Interviewer: The starting design is an 82-residue minibinder, and its target is a glyoxalase.

Target sequence: MTTMVFVNFPVTDIKKSTAFYEKIGFKKNPDLSDELVSCMIWDKNFFIMLLSRARYKTFIGEKEIADTKSSSSALISFTFANAQSVKDFGKLADENGGKSIHLDNGIPEEMMYGLEVQDPDGNCLEPVWMNPEMANN

Starting binder sequence: SQRKLIRRMIKKAEKLLKELKKNIDKSDGEDAEELREDIRFAEAELKILAREFKRSGGKNDDHIYKYLAPLLTFIMFLKEEQ

Computed backbone of the complex, before any changes:
């Protein structure tokens, strides 16, 4: 049985967030979606569930939803075929209501290239390419 | 509504499992047996969620959806592999 990953993100506007995720390359699964939740497909094993903040709160008991304006909660790293596809993904995010940030970590681009990408609510994705020849040293 | 979505998801899961069982009856070997075990697991889980859906009358719909979404996704994956 193959492991599947479902990342749950709280969002303030499901329609806006659904459109953002579609613009950056996710596909909506209509069988799992309605006006209060969207299931966004990246591939066979990676999904993002966009939940209203009220719906998300029902799963965390007494805890508060993290304030992603001033603090970091999680970075969701996932791999891309090459550095250019990471750059293209960041550009799509910038153009569609998100934000991309390249933080120089001192690693040459020929070895690895990654961005922090924020959705409209500040939920963080980390598209990354790692040169397979360098990773197999 | 969320109850309407959950009802549709349960019906789709039941339909896909029925189709999977039909096709697996025409197959044999180790791959077919592993798929039969996955189908049995998915059926058992679906029955639990469907029972809770009817019993809870809406009170647990958030949690039912949260478990049903991965289950239906898994069933759809099995169907695509078949």
């Amino acid at each position: 049985m193959t492991t599947m990953v479902f990342v749950n993100f709280p969002v303030t506007d499901i329609k806006k967030s659904t459109a953002f995720y579609e613009k950056i390359g996710f596909k909506k699964n209509p069988d799992l979606s309605d006006e209060l939740v969207s299931c966004m497909i990246w591939d066979k094993n990676f999904f993002i569930m966009l939940l209203s903040r009220a719906r998300y709160k029902t799963f965390i008991g007494e805890k508060e939803i993290a304030d992603t304006k001033s603090s970091s909660s999680a970075l969701i790293s996932f791999t891309f075929a090459n550095a250019q596809s990471v750059k293209d993904f960041g550009k799509l995010a910038d153009e569609n209501g998100g934000k991309s940030i390249h933080l120089d970590n001192g690693i040459p681009e020929e070895m690895m290239y990654g961005l922090e990408v924020q959705d409209p609510d500040g939920n963080c994705l980390e598209p990354v390419w790692m040169n397979p020849e360098m990773a197999n040293n | 509504s969320q109850r309407k979505l959950i009802r549709r998801m349960i019906k789709k899961a039941e339909k896909l499992l029925k189709e999977l069982k039909k096709n697996i009856d025409k197959s044999d070997g180790e791959d077919a047996e592993e798929l039969r075990e996955d189908i049995r697991f998915a059926e058992a889980e679906l029955k639990i969620l469907a029972r809770e859906f009817k019993r809870s009358g809406g009170k647990n719909d958030d949690h039912i959806y949260k478990y049903l979404a991965p289950l239906l996704t898994f069933i759809m994956f099995l169907k695509e592999e078949q």

How does it sit on the target?

Designer: Helices 1 and 3 make the contacts. In helix 1, binder Q2 meets target R55, L5 lies along the target loop at L32, S33 and D34, and K12 forms a salt bridge with target D31. Helix 3 runs from binder D62, beside target R55, T58 and F59, to F77, against target M4. In between, it covers a hydrophobic patch that includes target F6, L32, F47 and M49. All structures and binding effects here are computed, and experiments would be needed to confirm them.

Interviewer: With that design as the reference, what does R8F do? Binder R8, in helix 1, only grazes target S33.

Designer: Predicted binding is sharply reduced, and the binder cannot be placed reliably. So light a contact doesn't explain that, though an aromatic ring may suit this polar loop poorly.

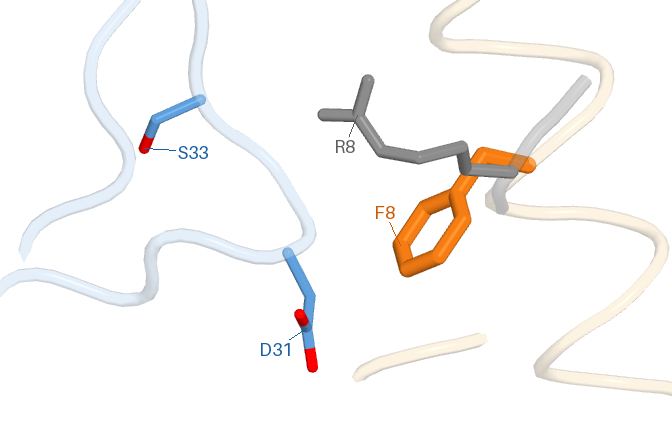
R8F near target D31 and S33, with the old side chain gray, the new one orange and target residues blue. Dashes in these pictures mark polar contacts in a single prediction; the text counts only contacts that most of the models share.

Interviewer: L5V shortens the leucine lying against target L32, S33 and D34. How does it fare?

Designer: It comes out far behind in the prediction, again without a dependable binding mode. Valine probably lacks the reach to cover the loop.

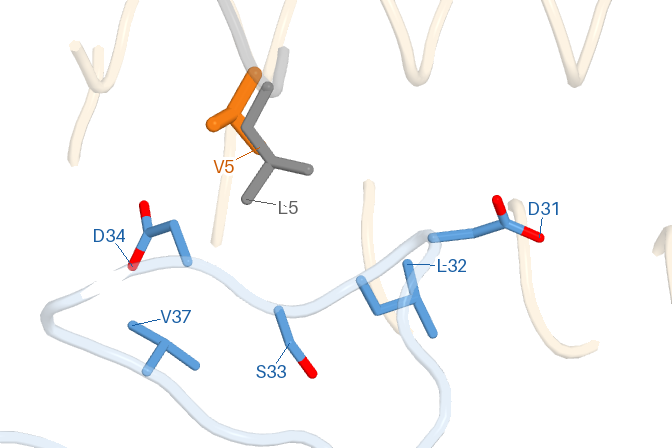
L5V with target D31, L32, S33, D34 and V37.

Interviewer: Binder Y67, in helix 3, has no lasting contact with the target. What about Y67F?

Designer: Predicted binding is essentially unchanged. Phenylalanine makes no lasting contact either, so the hydroxyl appears dispensable.

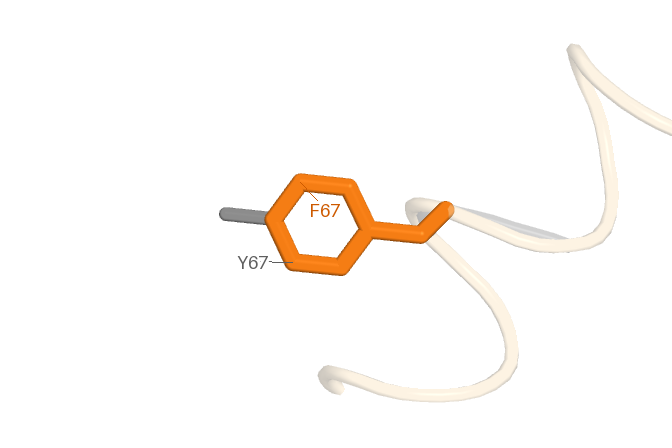
Y67F, with no target residue near enough to draw.

Interviewer: F74D puts an acid in place of the helix 3 ring touching target M1. What follows?

Designer: The prediction hardly moves. Aspartate touches target M1 and M4, while binder F77 loses M4. This spot beside the target's N-terminus apparently needs no aromatic ring.

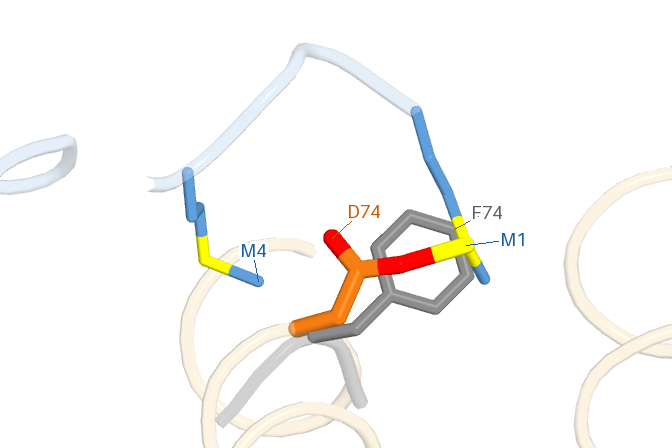
F74D beside target M1 and M4.

Interviewer: And E81H, at the end of helix 3, where the glutamate brushes target K44?

Designer: That is computed to be unfavorable. Histidine brushes K44 just as lightly, so the likely cost is the loss of a negative charge near the lysine.

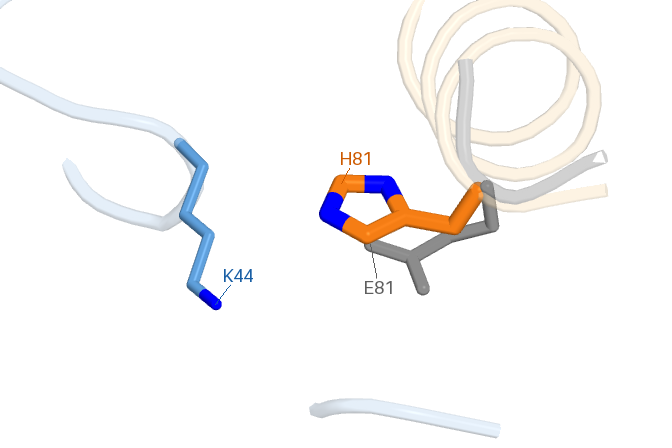
E81H near target K44.

Interviewer: Q2A trims the glutamine resting on target R55. Does that matter?

Designer: It comes out about level in the prediction. Alanine only skims target D34 and R55, and binder D62 loses its hydrogen bond to target T58. Neither that bond nor the glutamine seems essential.

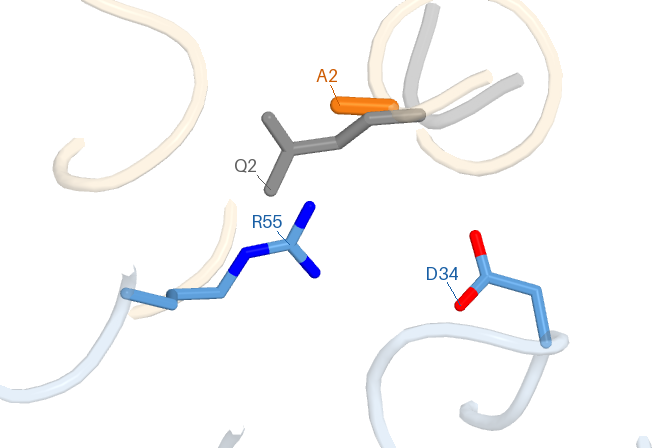
Q2A with target D34 and R55.

Interviewer: L5F+R8I changes both the leucine along the target's L32 to D34 loop and the arginine grazing S33. What is the result?

Designer: The pair is predicted to destabilize the complex severely, and no reliable arrangement emerges. Replacing R8 with a hydrophobic residue echoes R8F, but this variant cannot separate the two substitutions.

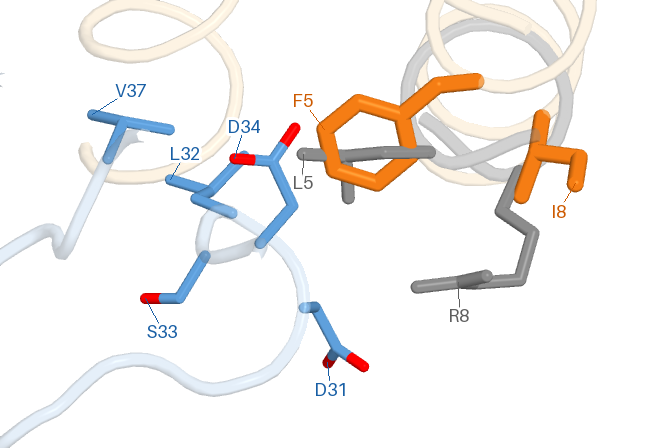
L5F+R8I with target D31, L32, S33, D34 and V37.

Interviewer: What happens with Q2E, which makes the glutamine against target R55 acidic?

Designer: It is predicted to impair binding, even though the glutamate forms a salt bridge with R55. The contacts don't account for that. Possibly the nearby target D34 makes a negative charge less welcome.

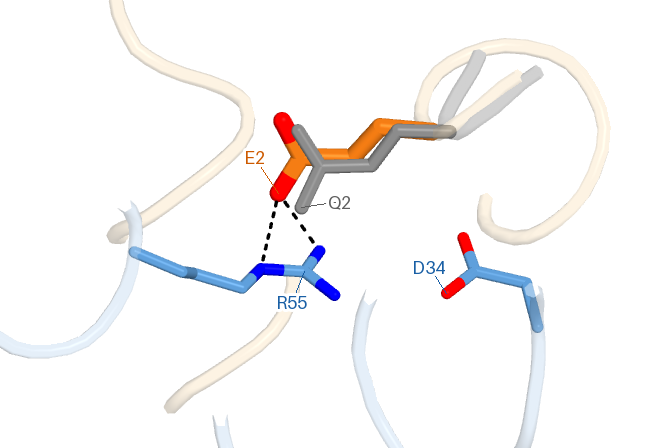
Q2E alongside target D34 and R55.

Interviewer: In Q2L+A69V, the old glutamine touches target R55 and the old alanine, in helix 3, touches target L32. How do they do together?

Designer: They come out ahead in the prediction, and this variant becomes the reference. L2 keeps the R55 contact, while V69 reaches target F6 and M49 as well as L32. Binder R8 gains hydrogen bonds to the backbone of target P30 and S33, and binder M9 meets L32. Binder D62 loses its bond to T58, Y65 loses M49, and F77 loses M4. Valine plausibly fills the hydrophobic patch better, but neither substitution can be credited alone.

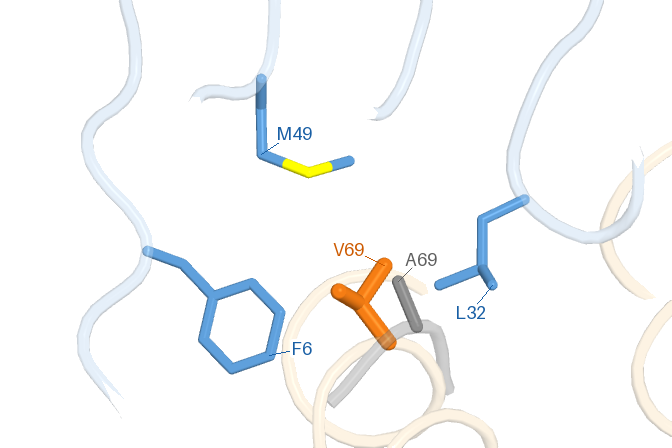
A69V with target F6, L32 and M49.

Interviewer: Binder L5 now rests on target D34, and F74 on M1 and M4. What about L5M+F74L?

Designer: Predicted binding is reduced. The new methionine spreads over target L32, S33, D34 and V37, but L74 touches only M1, and binder L2 loses R55. Broader contact at one position evidently guarantees little, and either substitution could be responsible.

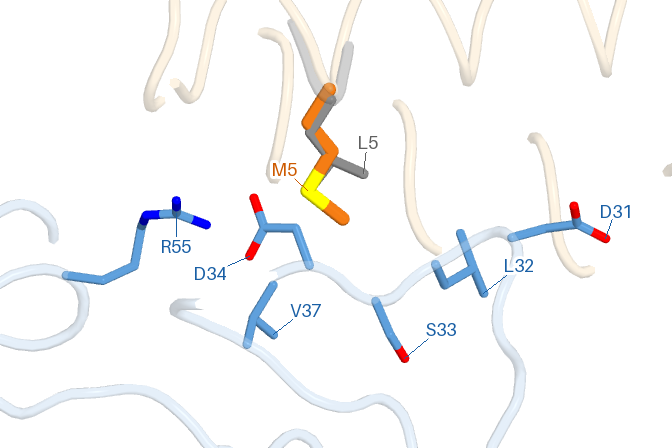
L5M with target D31, L32, S33, D34, V37 and R55.

Interviewer: M76Q replaces a helix 3 methionine lying against target D31. What does the prediction say?

Designer: It is computed to be favorable and is carried forward. Glutamine hydrogen-bonds to target N29 and D31. At a similar length, its amide probably satisfies polar groups that methionine could only cover.

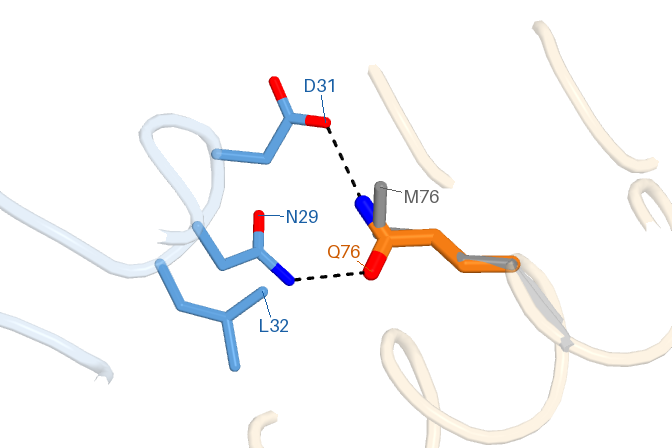
M76Q with target N29, D31 and L32.

Interviewer: Binder M9, in helix 1, touches target L32. How does M9Y compare?

Designer: It falls far behind in the prediction. Tyrosine keeps that contact and hydrogen-bonds to the L32 backbone, and binder F77 gains target F47, but R8 loses its bond to the P30 backbone. The rigid ring may disturb the fit against the loop, although the contacts hardly explain so large a drop.

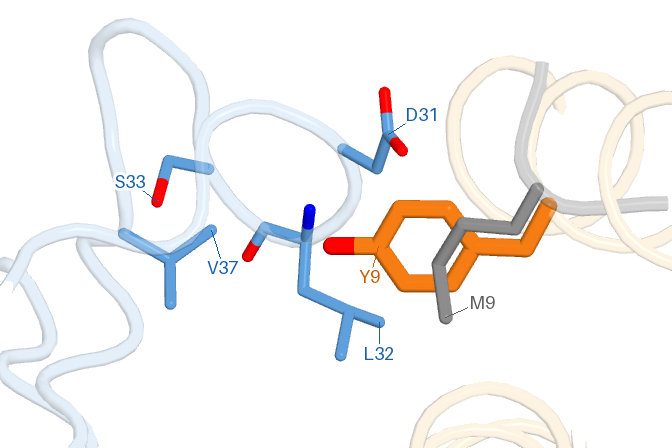
M9Y with target D31, L32, S33 and V37.

Interviewer: What of L2I, which reshapes the leucine against target R55?

Designer: The computed effect is neutral. Isoleucine makes the same contact, so the branching seems unimportant here.

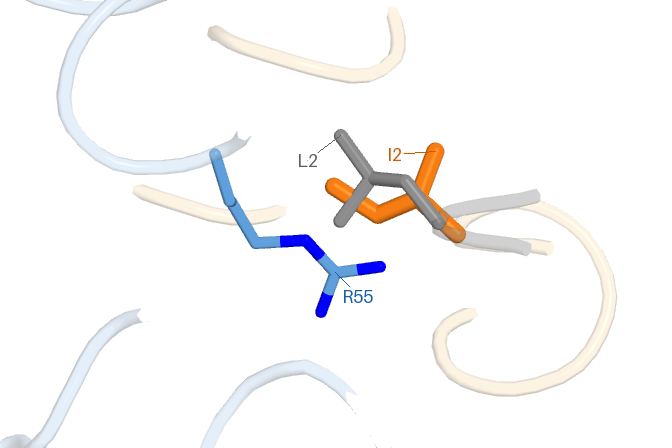
L2I beside target R55.

Interviewer: Binder F77 now leans on target K44. What does F77Q do?

Designer: It is predicted to stabilize the complex and joins the reference. Glutamine still lies against K44 and adds a hydrogen bond to its backbone. A ring cannot make that bond, which likely explains the gain.

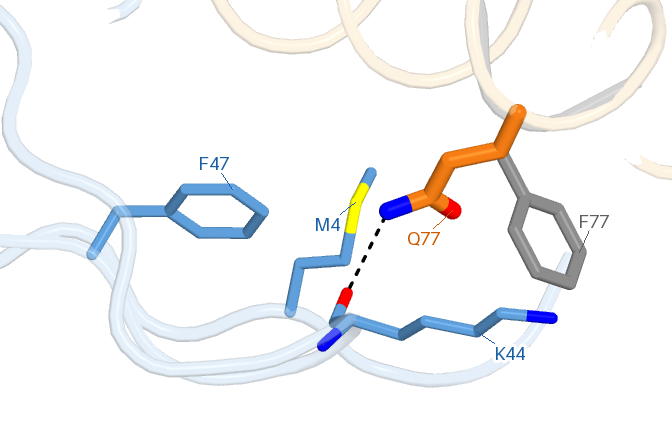
F77Q with target M4, K44 and F47.

Interviewer: In this reference, binder E81 has a salt bridge with target K44. And with E81D?

Designer: Predicted binding stays about the same. The shorter acid keeps the bridge. Taken with E81H, that suggests charge matters more than length.

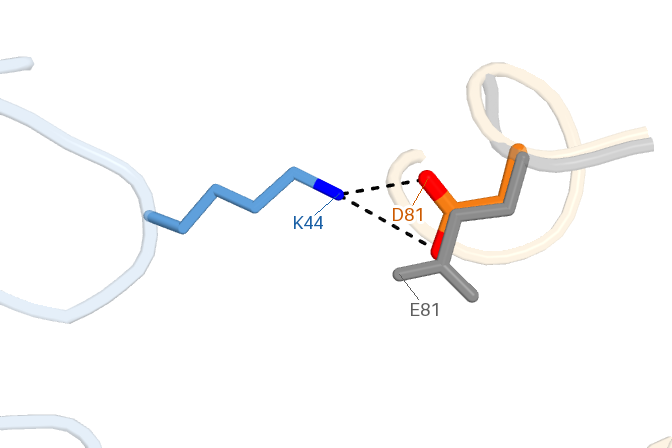
E81D beside target K44.

Interviewer: How does L5F behave alone, replacing the leucine on target D34?

Designer: It is computed to be roughly neutral. The ring contacts target L32, S33, D34 and V37, while binder R8 loses its bond to P30. There seems to be room for a larger hydrophobic residue. That casts suspicion on R8I in the earlier pair, though the reference has changed since.

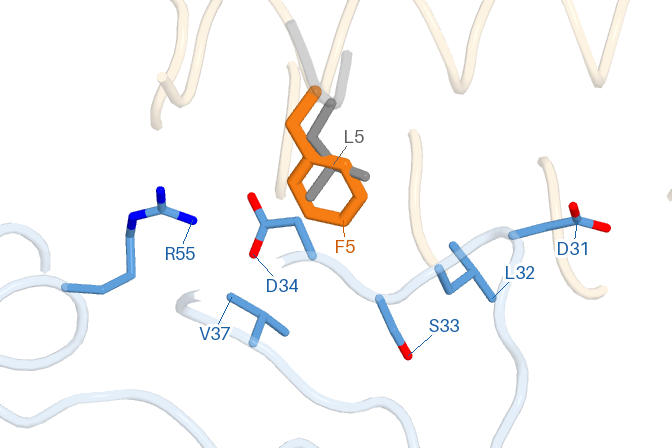
L5F with target D31, L32, S33, D34, V37 and R55.

Interviewer: K4A+K79V removes a lysine from each contacting helix, neither in regular touch with the target. Any effect?

Designer: The pair comes out even with the reference in the prediction. The replacements also stay clear of the target, presumably because both positions lie outside the interface.

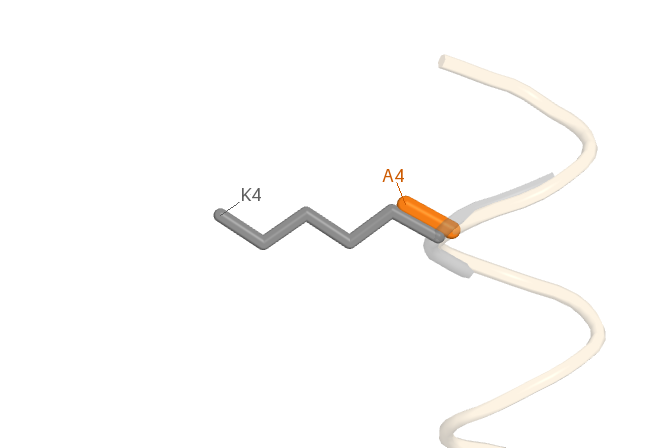
K4A, with no target residue within drawing range.

Interviewer: Binder L72, in helix 3, sits against target L32. What about L72E?

Designer: That is predicted to impair binding. Glutamate still touches L32 but brings its charge close to target D31, and binder V69 loses L32. Repulsion between the acids and poorer hydrophobic cover are both plausible causes.

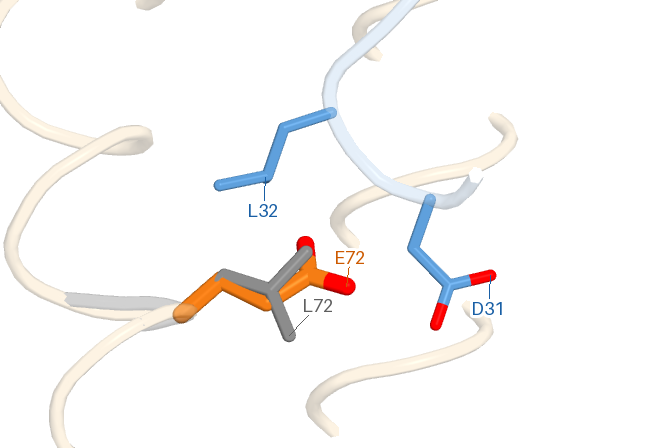
L72E with target D31 and L32.

Interviewer: And L5E, in place of the leucine resting on target D34?

Designer: It is computed to be strongly unfavorable. Glutamate only grazes target D31. Binder R8 trades its backbone bonds with P30 and S33 for one with D31, and M9 loses L32. A loop carrying two aspartates probably repels the added acid, shifting helix 1.

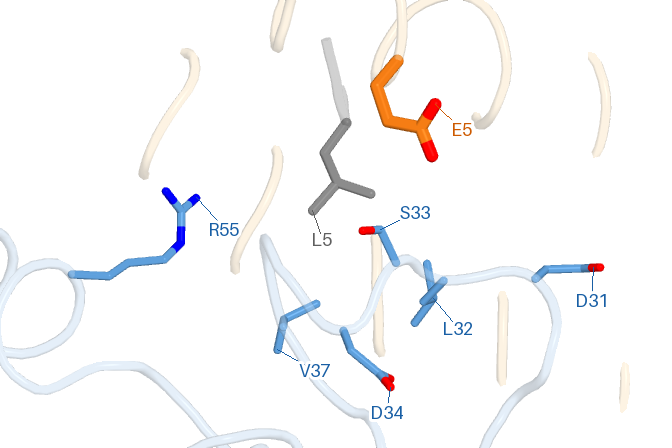
L5E with target D31, L32, S33, D34, V37 and R55.

Interviewer: Which design is best overall?

Designer: The one carrying Q2L+A69V+M76Q+F77Q. It comes out far ahead of the start in the prediction, and its interface is modelled with confidence.

Final binder sequence: SLRKLIRRMIKKAEKLLKELKKNIDKSDGEDAEELREDIRFAEAELKILAREFKRSGGKNDDHIYKYLVPLLTFIQQLKEEQ

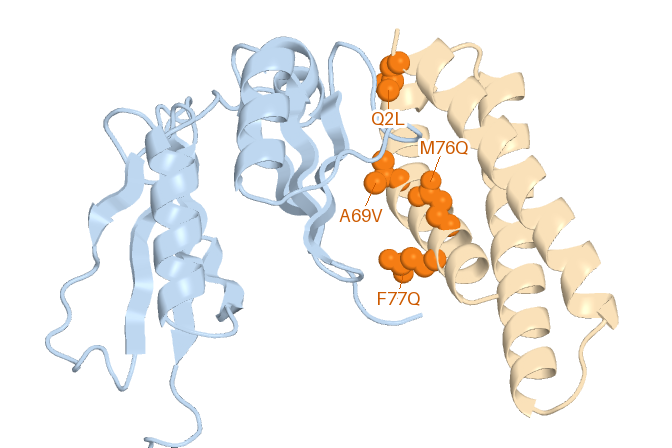
The final complex, with the target pale blue, the binder pale orange and the side chains that differ from the start as orange spheres.

Interviewer: What does this target want from a binder?

Designer: The predictions favor a hydrophobic center with matching polar groups around it. Binder M9, V69, P70, L72 and T73 cover the patch formed by target F6, L32, F47 and M49, while D62, Y65 and K66 meet target F59. Of these, only positions 9, 69 and 72 are varied, and valine's benefit appears only together with Q2L.

Along the target's acidic loop, they favor leucine or phenylalanine at binder position 5 and arginine at 8, which bonds to the loop's backbone. K12 pairs with target D31, though it is never substituted. Glutamine suits position 76, facing target N29 and D31, and also 77, facing the K44 backbone. Either acid serves at 81, opposite the K44 side chain.

They disfavor glutamate at binder positions 2, 5 and 72, valine at 5, phenylalanine at 8, tyrosine at 9 and histidine at 81. Positions 4, 67 and 79 look tolerant, as do 74 and, with uncharged residues, 2. An added hydrogen bond or salt bridge is not enough by itself, and seems to help when the surrounding fit survives.